# Mutating a nanobody against a Curtobacterium DUF7426 protein

The target is a DUF7426 domain-containing protein from an unclassified Curtobacterium, and the sequence used may be just one domain of it. The site is a largely helical surface that mixes charged and polar side chains with hydrophobic ones.

Target sequence: MTFRDYYELADPLVLPIRGKGYEIPPATASAVVRYRKYQGLIERLQAGEEGVVITDADRITDDEYQRMFLGSALDEMRADGIHPGVIEHAATTAMGDAMAGREVAERMWNSIDPKASKPEPTPAPETDSTPSPSTDEATTTS

Starting nanobody: QVQLQESGGGLVQPGGSLRLSCAASGTTISRNNMGWYRQAPGKERELVASINFIGITTYAESVEGRFTISRDNVKNTLYLQMNSLKPEDTAMYYCRDYVGDSWGQGTQVTVSS

The two are predicted to dock like this:
């Protein structure tokens, strides 16, 4: 029995900006865990749970967030002069990929069209999406 | 220092459409759970739509299928597309940032013949 080459299995997230594909390193397990804990606190606040306090230790700065989900791609985007709002959109797309999978990430990436707010008939909920491994499986283009 | 500014309200006939915008500063909405609320005269403020950090949305039953919440992470702006408007949708509409516990000043939507 042989192990397949990792790169035959890899499906890296690649985000196209101004005709260049930025390959996003997989988020670390610690980044995913940290962000899940933070979002758990937010969900409790939204549910009206009393006594929930978001402390300074819980907070994640903009730079921390972007490094957690873009890794070295953040430095590449900054060096290329990519607009800070576009970098934030990329970071959030990478977060969606890490937390909820590639289909979610694609939806999040494509959702910035200002005209996309026109309702369409509600499709049947897709997918029993079994999340792919939290790293690396993506269709890279569109 | 969080500021949320709603716009896009107005007077519209039943069956019409409006798109509300909420421009945010001092907070980054791409990561936040955000919501739209409304308040009709003499009534309590009620949730209309929400969107969480990964884009999962919820809607009040009275608006489901007619309203769509979305956001533009580049412009840091939250939207509410309102179609098939009814007189019952007449209210002041507010956006909310749950993380900063902040509200906008509101934009009026009036649906009347």
């Amino acid at each position: 029995m042989t192990f397949r080459d990792y790169y035959e299995l890899a499906d890296p997230l690649v985000l196209p900006i101004r005709g260049k594909g930025y390959e996003i390193p997989p988020a670390t397990a610690s980044a995913v865990v940290r962000y899940r804990k933070y979002q758990g606190l937010i969900e409790r606040l939204q549910a009206g749970e009393e006594g929930v306090v978001i402390t300074d230790a819980d907070r994640i700065t903009d730079d921390e967030y972007q490094r957690m989900f873009l890794g070295s791609a953040l430095d590449e985007m900054r060096a290329d002069g990519i607009h800070p709002g576009v970098i934030e959109h990329a970071a959030t797309t990478a977060m969606g990929d890490a937390m909820a999978g590639r289909e979610v990430a694609e939806r999040m990436w494509n959702s910035i069209d200002p005209k996309a707010s026109k309702p369409e008939p509600t499709p049947a909920p897709e997918t029993d999406s079994t999340p792919s491994p939290s790293t690396d499986e993506a269709t890279t283009t569109s | 220092q969080v500021q949320l500014q709603e716009s896009g309200g107005g007077l519209v006939q039943p069956g019409g459409s409006l798109r509300l915008s909420c421009a945010a500063s001092g907070t980054t909405i791409s990561r936040n759970n955000m919501g739209w609320y409304r308040q009709a005269p003499g009534k309590e403020r009620e949730l209309v739509a929400s969107i969480n950090f990964i884009g999962i949305t919820t809607y009040a039953e009275s608006v489901e299928g007619r309203f769509t919440i979305s956001r533009d992470n580049v412009k840091n702006t939250l939207y509410l597309q309102m179609n098939s408007l009814k007189p019952e949708d007449t209210a002041m509409y507010y956006c909310r940032d749950y993380v900063g516990d902040s509200w906008g000043q509101g934009t009026q939507v009036t649906v009347s013949s």

Residues are numbered sequentially along each chain, not by an antibody scheme. All structures and changes in binding described here are computed predictions, not laboratory measurements.

At the start, the nanobody's CDR1 meets the target's acidic Asp62 and Glu88, CDR2 lies against its Met95 and Met99, and CDR3 reaches its Ile42 and Gln46. Each variant is built on, and compared with, the working design, meaning the best one so far.

## Phe53 to Tyr

The first variant mutates Phe53 in CDR2, which rests against the target's Tyr35, Gln39, Met95 and Met99, to Tyr. Computed binding is essentially unchanged, so Phe stays. Tyrosine touches the same residues, and its added hydroxyl apparently contributes little.

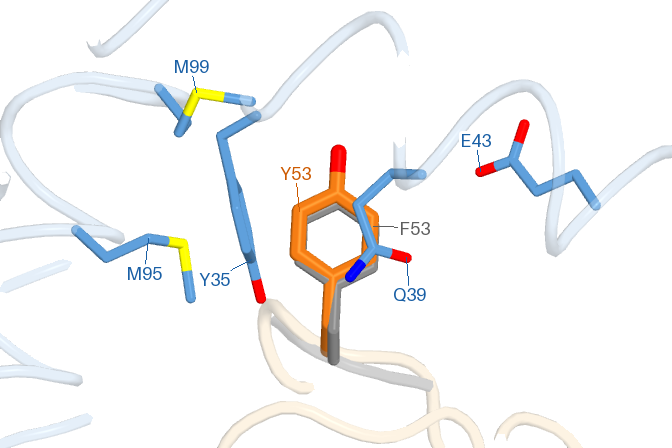
Phe53 to Tyr beside target Tyr35, Gln39, Met95 and Met99, with the old side chain gray, the new one orange and target residues blue. These views use one predicted model apiece and draw its polar contacts as dashes; some don't hold up in repeat predictions, and the text doesn't count them.

## Ile54 to Phe

Next, CDR2's Ile54, in contact with target Met95, becomes Phe. This is predicted to strengthen binding, and the variant becomes the working design.

The ring spreads across target Met95, Gly96, Met99 and Ala100. Flexible methionines pack well against aromatic rings, which may explain the gain. The nanobody also shifts, letting its Arg31 hydrogen-bond to the backbone of target Ile60.

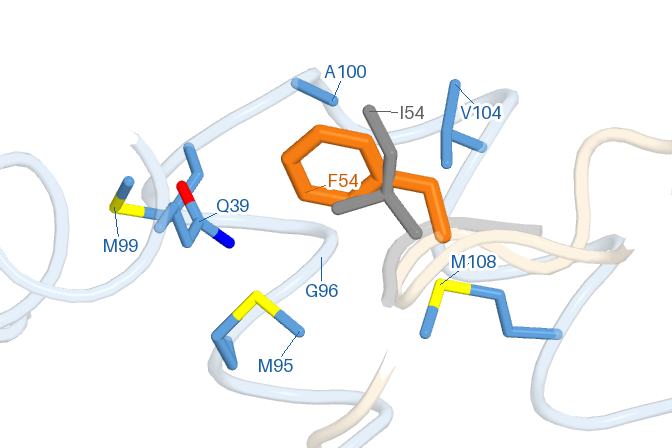
Ile54 to Phe, with target Met95, Gly96, Met99 and Ala100.

## Phe53 to Pro, Tyr98 to Phe and Val99 to Asn

Phe53 now touches the target's Gln39, Ile42 and Glu43, while in CDR3 Tyr98 touches target Gln46 and Val99 target Ile42. With Pro, Phe and Asn in their respective places, the variant outperforms in silico, and all three mutations are carried forward.

Pro53 retains only target Gln39, and Phe98 stays on Gln46. Asn99 keeps the packing on target Ile42 and adds hydrogen bonds to Tyr38 and, through a backbone contact, Arg59. In the shifted pose, the nanobody's Asn33, Ser50 and Asn52 bond to target Gln39, Gln46 and Glu43, respectively. This polar network probably helps, though no single mutation can take the credit.

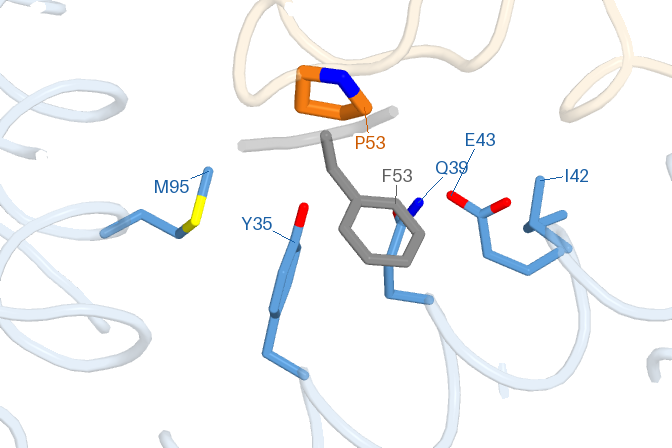
Phe53 to Pro, with target Tyr35, Gln39, Ile42 and Glu43.

## Ile56 to Val

Ile56 in CDR2, which has no lasting contact with the target, is trimmed to Val. Computed binding holds level, and the mutation is not kept. Valine makes no stable contact either, so the lost methyl group probably matters little.

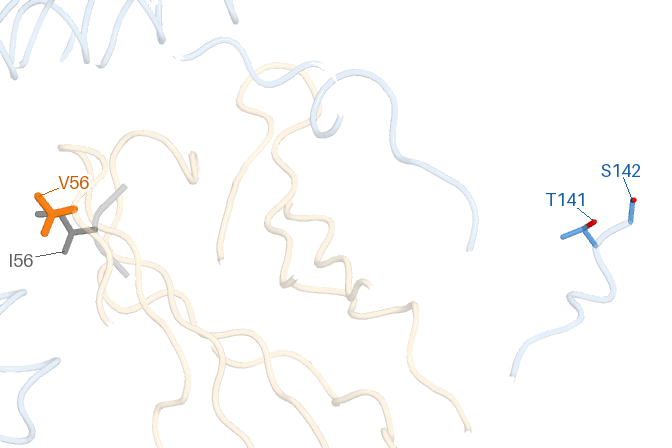
Ile56 to Val, with target Thr141 and Ser142.

## Ser30 to Gln, Pro53 to Phe and Tyr59 to Ile

CDR1's Ser30, which grazes target Glu88 and Thr92, becomes Gln. In CDR2, Pro53, against target Gln39, reverts to Phe, and Tyr59, with no regular contact, becomes Ile. By the model, this variant is less likely to bind, and it is dropped.

Gln30 hydrogen-bonds to target His89, Phe53 regains its original contacts and Ile59 finds no partner. However, the nanobody's Asn33 and Asn52 lose their bonds to target Gln39 and Glu43, which may outweigh the added packing.

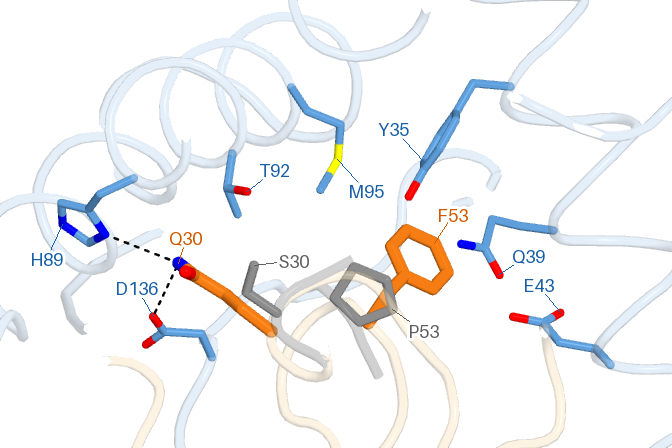
Pro53 to Phe and Ser30 to Gln, with target Tyr35, Gln39, His89, Thr92 and Met95.

## Thr28 to Ser, Ser30 to Gly and Phe54 to Leu

In CDR1, Thr28 leans on target Glu88 and Ser30 brushes Glu88 and Thr92, while Phe54 covers the target's methionine patch. Changing them to Ser, Gly and Leu gives similar computed binding, so the working design stands.

Ser28 gains a hydrogen bond to target Glu88, Gly30 only skims Thr92, and Leu54 touches just Met95. Gains and losses may cancel, or leucine may be an adequate substitute here.

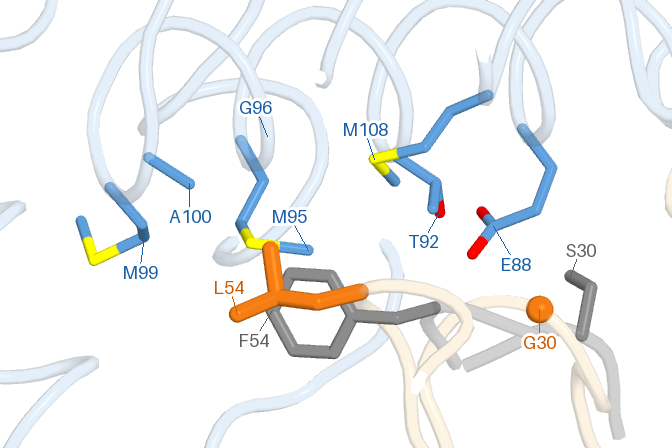
Phe54 to Leu and Ser30 to Gly, with target Glu88, Thr92, Met95 and Met99.

## Asn52 to His

Asn52 in CDR2, hydrogen-bonded to target Glu43, is replaced by His. Computed binding goes down, and Asn is retained.

Histidine makes only glancing contact with target Gln39 and Glu43, and the nanobody's Asn33 also loses its bond to Glu43. The bulkier ring probably fits this polar cluster less well than a small amide.

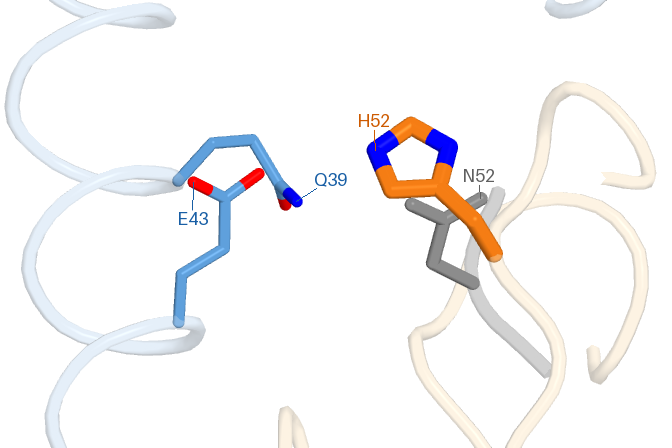
Asn52 to His, with target Gln39 and Glu43.

## Thr28 to Gly, Gly55 to Leu and Gly100 to Thr

Thr28, against target Glu88, becomes Gly. Gly55 in CDR2 and Gly100 in CDR3, neither in steady contact, become Leu and Thr. Computed binding goes up, making this the new working design.

Gly28 forms a backbone hydrogen bond with target Asp62, and Leu55 reaches target Met108, extending the hydrophobic contact. Thr100 remains without a partner. As the pose adjusts, the nanobody's Ser30 packs against target Glu88 and Thr92 and bonds to the latter. Either a reseated CDR1 or the new leucine contact could account for the gain.

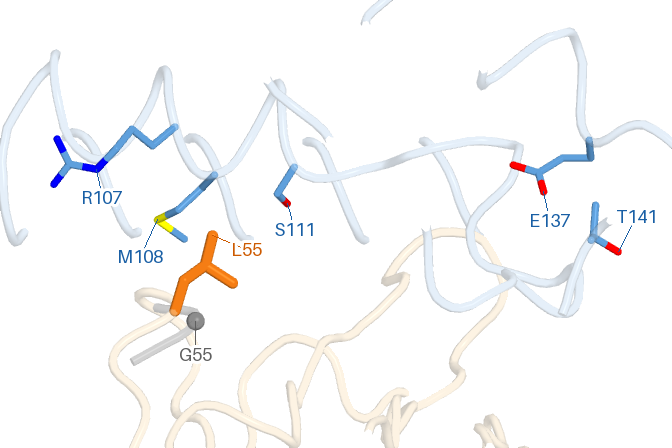
Gly55 to Leu, with target Arg107, Met108 and Ser111.

## Ser30 to Arg, Pro53 to Val and Asn99 to Tyr

Ser30 now bonds to target Glu88 and Thr92, Pro53 lightly touches the area around target Gln39 and Met95, and Asn99 bonds to target Tyr38 and Arg59. Substituting Arg, Val and Tyr is predicted to weaken binding sharply, and the variant is discarded.

Arg30 packs against target Glu88 without forming a salt bridge, and Val53 meets Met95. Tyr99 lies on the target's Tyr38, Ile42 and Ile54 but makes none of asparagine's hydrogen bonds. The nanobody's Gly28 and Asn33 lose bonds too, suggesting that packing is a poor trade for these polar links.

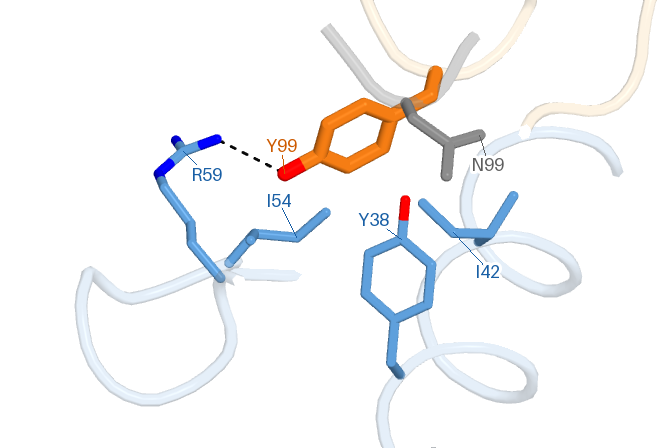
Asn99 to Tyr, with target Tyr38, Ile42, Ile54 and Arg59.

## Phe98 to Lys

Phe98 in CDR3, resting on target Gln46, becomes Lys. The variant performs about equally in silico and is not adopted.

Lys98 makes a backbone hydrogen bond with target Gln46. Elsewhere, Phe54 gains target Val104 and Met108, while Arg31 loses its salt bridge to target Glu88. Position 98 does not seem to require a ring.

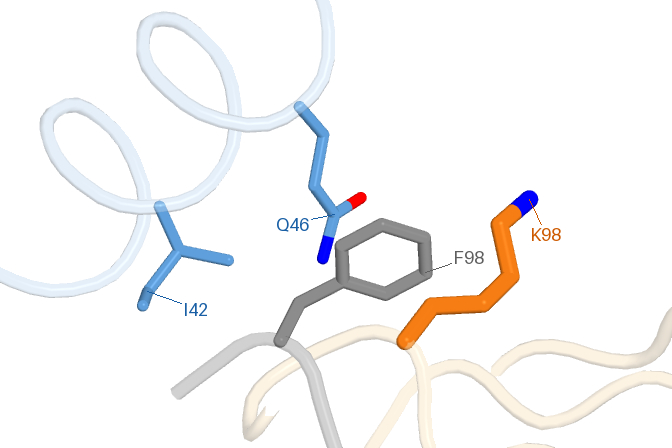
Phe98 to Lys, with target Ile42 and Gln46.

## Pro53 to Phe

Pro53, with its light contacts around target Tyr35, Gln39 and Met95, reverts to Phe, this time alone. The variant underperforms in silico, so Pro stays.

The ring packs against all three residues, but the nanobody moves, breaking its Arg31 salt bridge to target Glu88 and its Ser50 bond to target Gln46. Compact, rigid proline may allow a loop shape that better serves the surrounding residues.

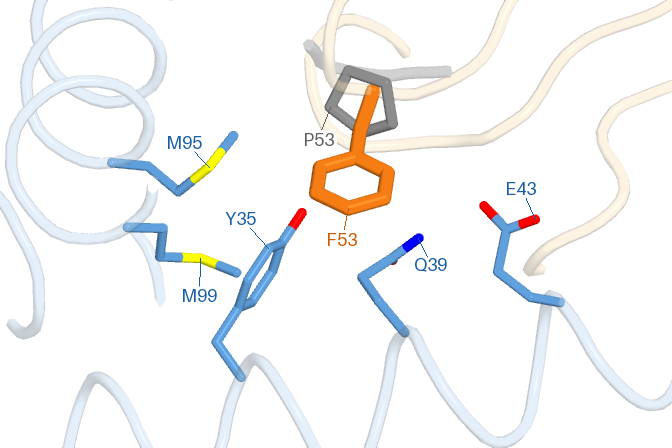
Pro53 to Phe, with target Tyr35, Gln39 and Met95.

## Gly28 to Ala, Phe54 to Ile and Asn99 to Val

Gly28 bonds to target Asp62, Phe54 covers the methionine patch, and Asn99 links to target Tyr38 and Arg59. With Ala, Ile and Val at these positions, the nanobody is far less likely to bind, by the model, and none is kept.

Ala28 touches target Glu88 instead of Asp62, Ile54 reaches only Met95 and Met108, and Val99 packs on Ile42 without hydrogen bonds. Changes that helped earlier, alone or in combination, are undone in all three loops, so the cost is probably shared.

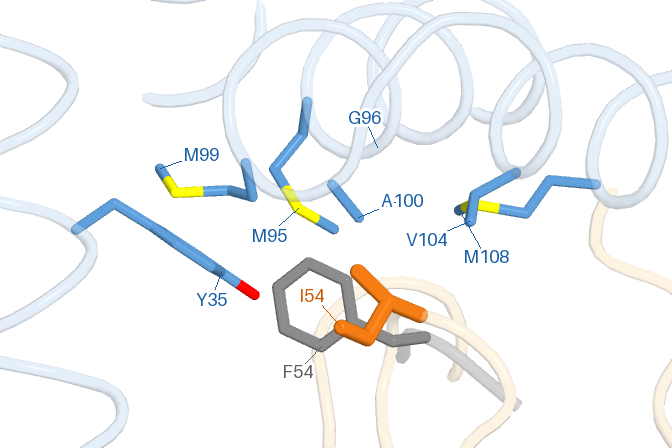
Phe54 to Ile, with target Met95, Gly96, Met99, Ala100 and Met108.

## Arg31 to Thr, Phe54 to Tyr and Phe98 to His

CDR1's Arg31 forms salt bridges with target Asp62 and Glu88, makes backbone hydrogen bonds with Tyr35 and Ile60, and packs on Tyr65. It becomes Thr, while Phe54, on the methionine patch, becomes Tyr and Phe98, on target Gln46, becomes His. Computed binding drops steeply, and the working design is unchanged.

Tyr54 and His98 preserve the old contacts, but Thr31 keeps only target Tyr65, and the nanobody's Asn33 loses bonds as well. Removing the positive charge from between two acidic residues is the likeliest cause, though it is not tested alone.

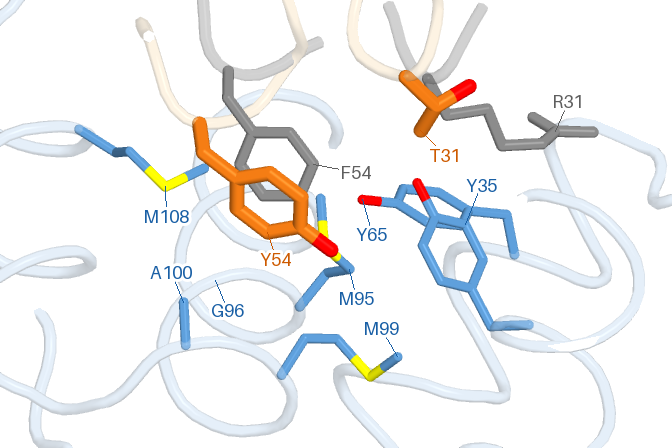
Phe54 to Tyr and Arg31 to Thr, with target Tyr35, Tyr65, Met95 and Met99.

## Ser30 to Ala, Asn52 to Arg and Pro53 to Asp

Ser30, bonded to target Glu88 and Thr92, becomes Ala. Asn52, now only brushing target Gln39 and Glu43, becomes Arg, and Pro53, near target Met95, becomes Asp. This variant underperforms badly in silico and is set aside.

The model finds no reliable binding arrangement, so contacts cannot explain the result. Two new charges at a close-fitting part of CDR2 are one possible cause.

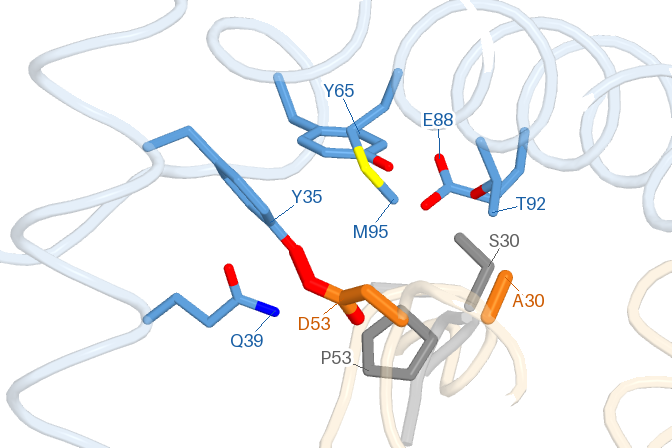
Pro53 to Asp and Ser30 to Ala, with target Tyr35, Gln39, Glu88, Thr92 and Met95.

## Ser30 to Lys

Ser30, with its hydrogen bonds to target Glu88 and Thr92, is changed to Lys. Predicted binding scarcely moves, and Ser remains.

Lysine packs against both residues without bonding to either. New contacts elsewhere, including a salt bridge from framework Arg19 to target Asp113, may compensate. Serine's bonds therefore look dispensable.

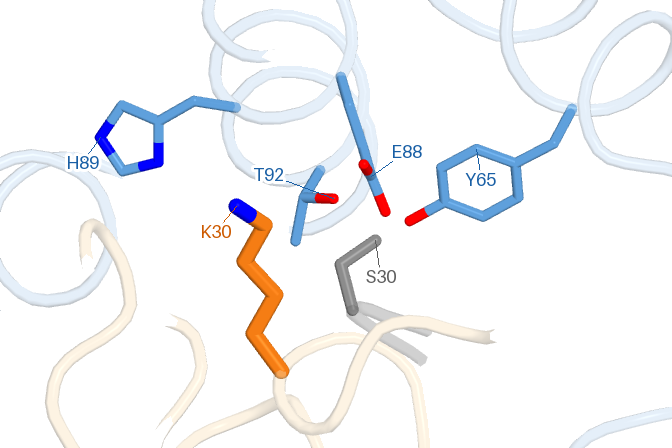
Ser30 to Lys, with target Glu88 and Thr92.

## Thr27 to Asp

Thr27 in CDR1, hydrogen-bonded to target Asp62, becomes Asp. The mutation is predicted to weaken binding and is not kept.

A negative charge now sits close to target Asp62, so repulsion probably replaces the hydrogen bond. Framework Lys75 also loses its bond to target Ser117.

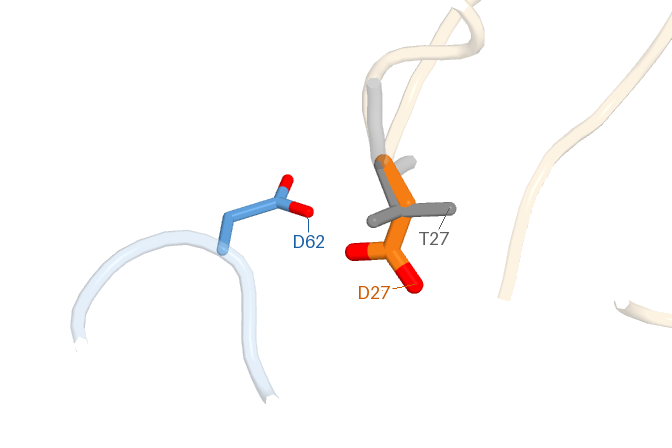
Thr27 to Asp, with target Asp62.

## The final design

The best design carries Thr28 to Gly, Phe53 to Pro, Ile54 to Phe, Gly55 to Leu, Tyr98 to Phe, Val99 to Asn and Gly100 to Thr. It far outperforms the starting nanobody in silico, and its interface is predicted with confidence.

Final sequence: QVQLQESGGGLVQPGGSLRLSCAASGTGISRNNMGWYRQAPGKERELVASINPFLITTYAESVEGRFTISRDNVKNTLYLQMNSLKPEDTAMYYCRDFNTDSWGQGTQVTVSS

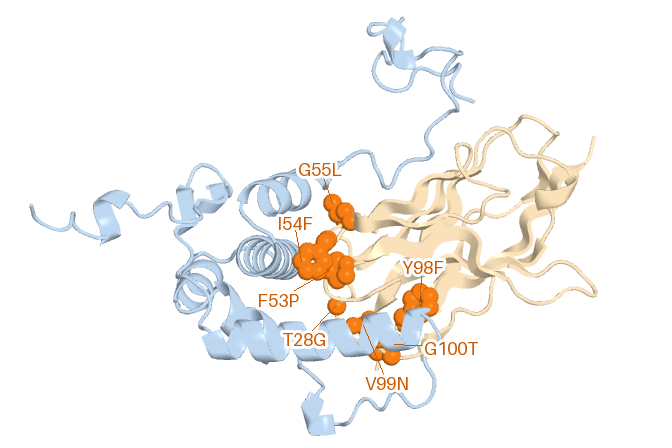
The final complex, with the target pale blue, the nanobody pale orange and the side chains that differ from the start as orange spheres.

## What the predictions favor at this site

Facing the target's Asp62 and Glu88, the predictions favor the nanobody's positively charged Arg31, supported by a neutral hydrogen-bonding Thr27 and the backbone of Gly28. Against target Met95, Met99 and Met108, they favor hydrophobic side chains: Phe outperforms Ile at position 54, and Leu55 extends the contact. Proline is preferred at position 53 despite touching little.

Along the target's Tyr38, Gln39, Glu43 and Gln46, small polar residues are favored, namely the nanobody's Asn33, Ser50, Asn52 and Asn99. Framework residues 72 to 75 add contacts around target His89 and Ile112, though they are never varied. Nanobody positions 30, 56 and 98 tolerate some change.

The predictions argue against a negative charge at position 27, bulkier residues at 52 and a return to Phe at 53. Less directly, since the evidence comes from combined mutations, they also disfavor removing Arg31 or exchanging Asn99's hydrogen bonds for packing alone.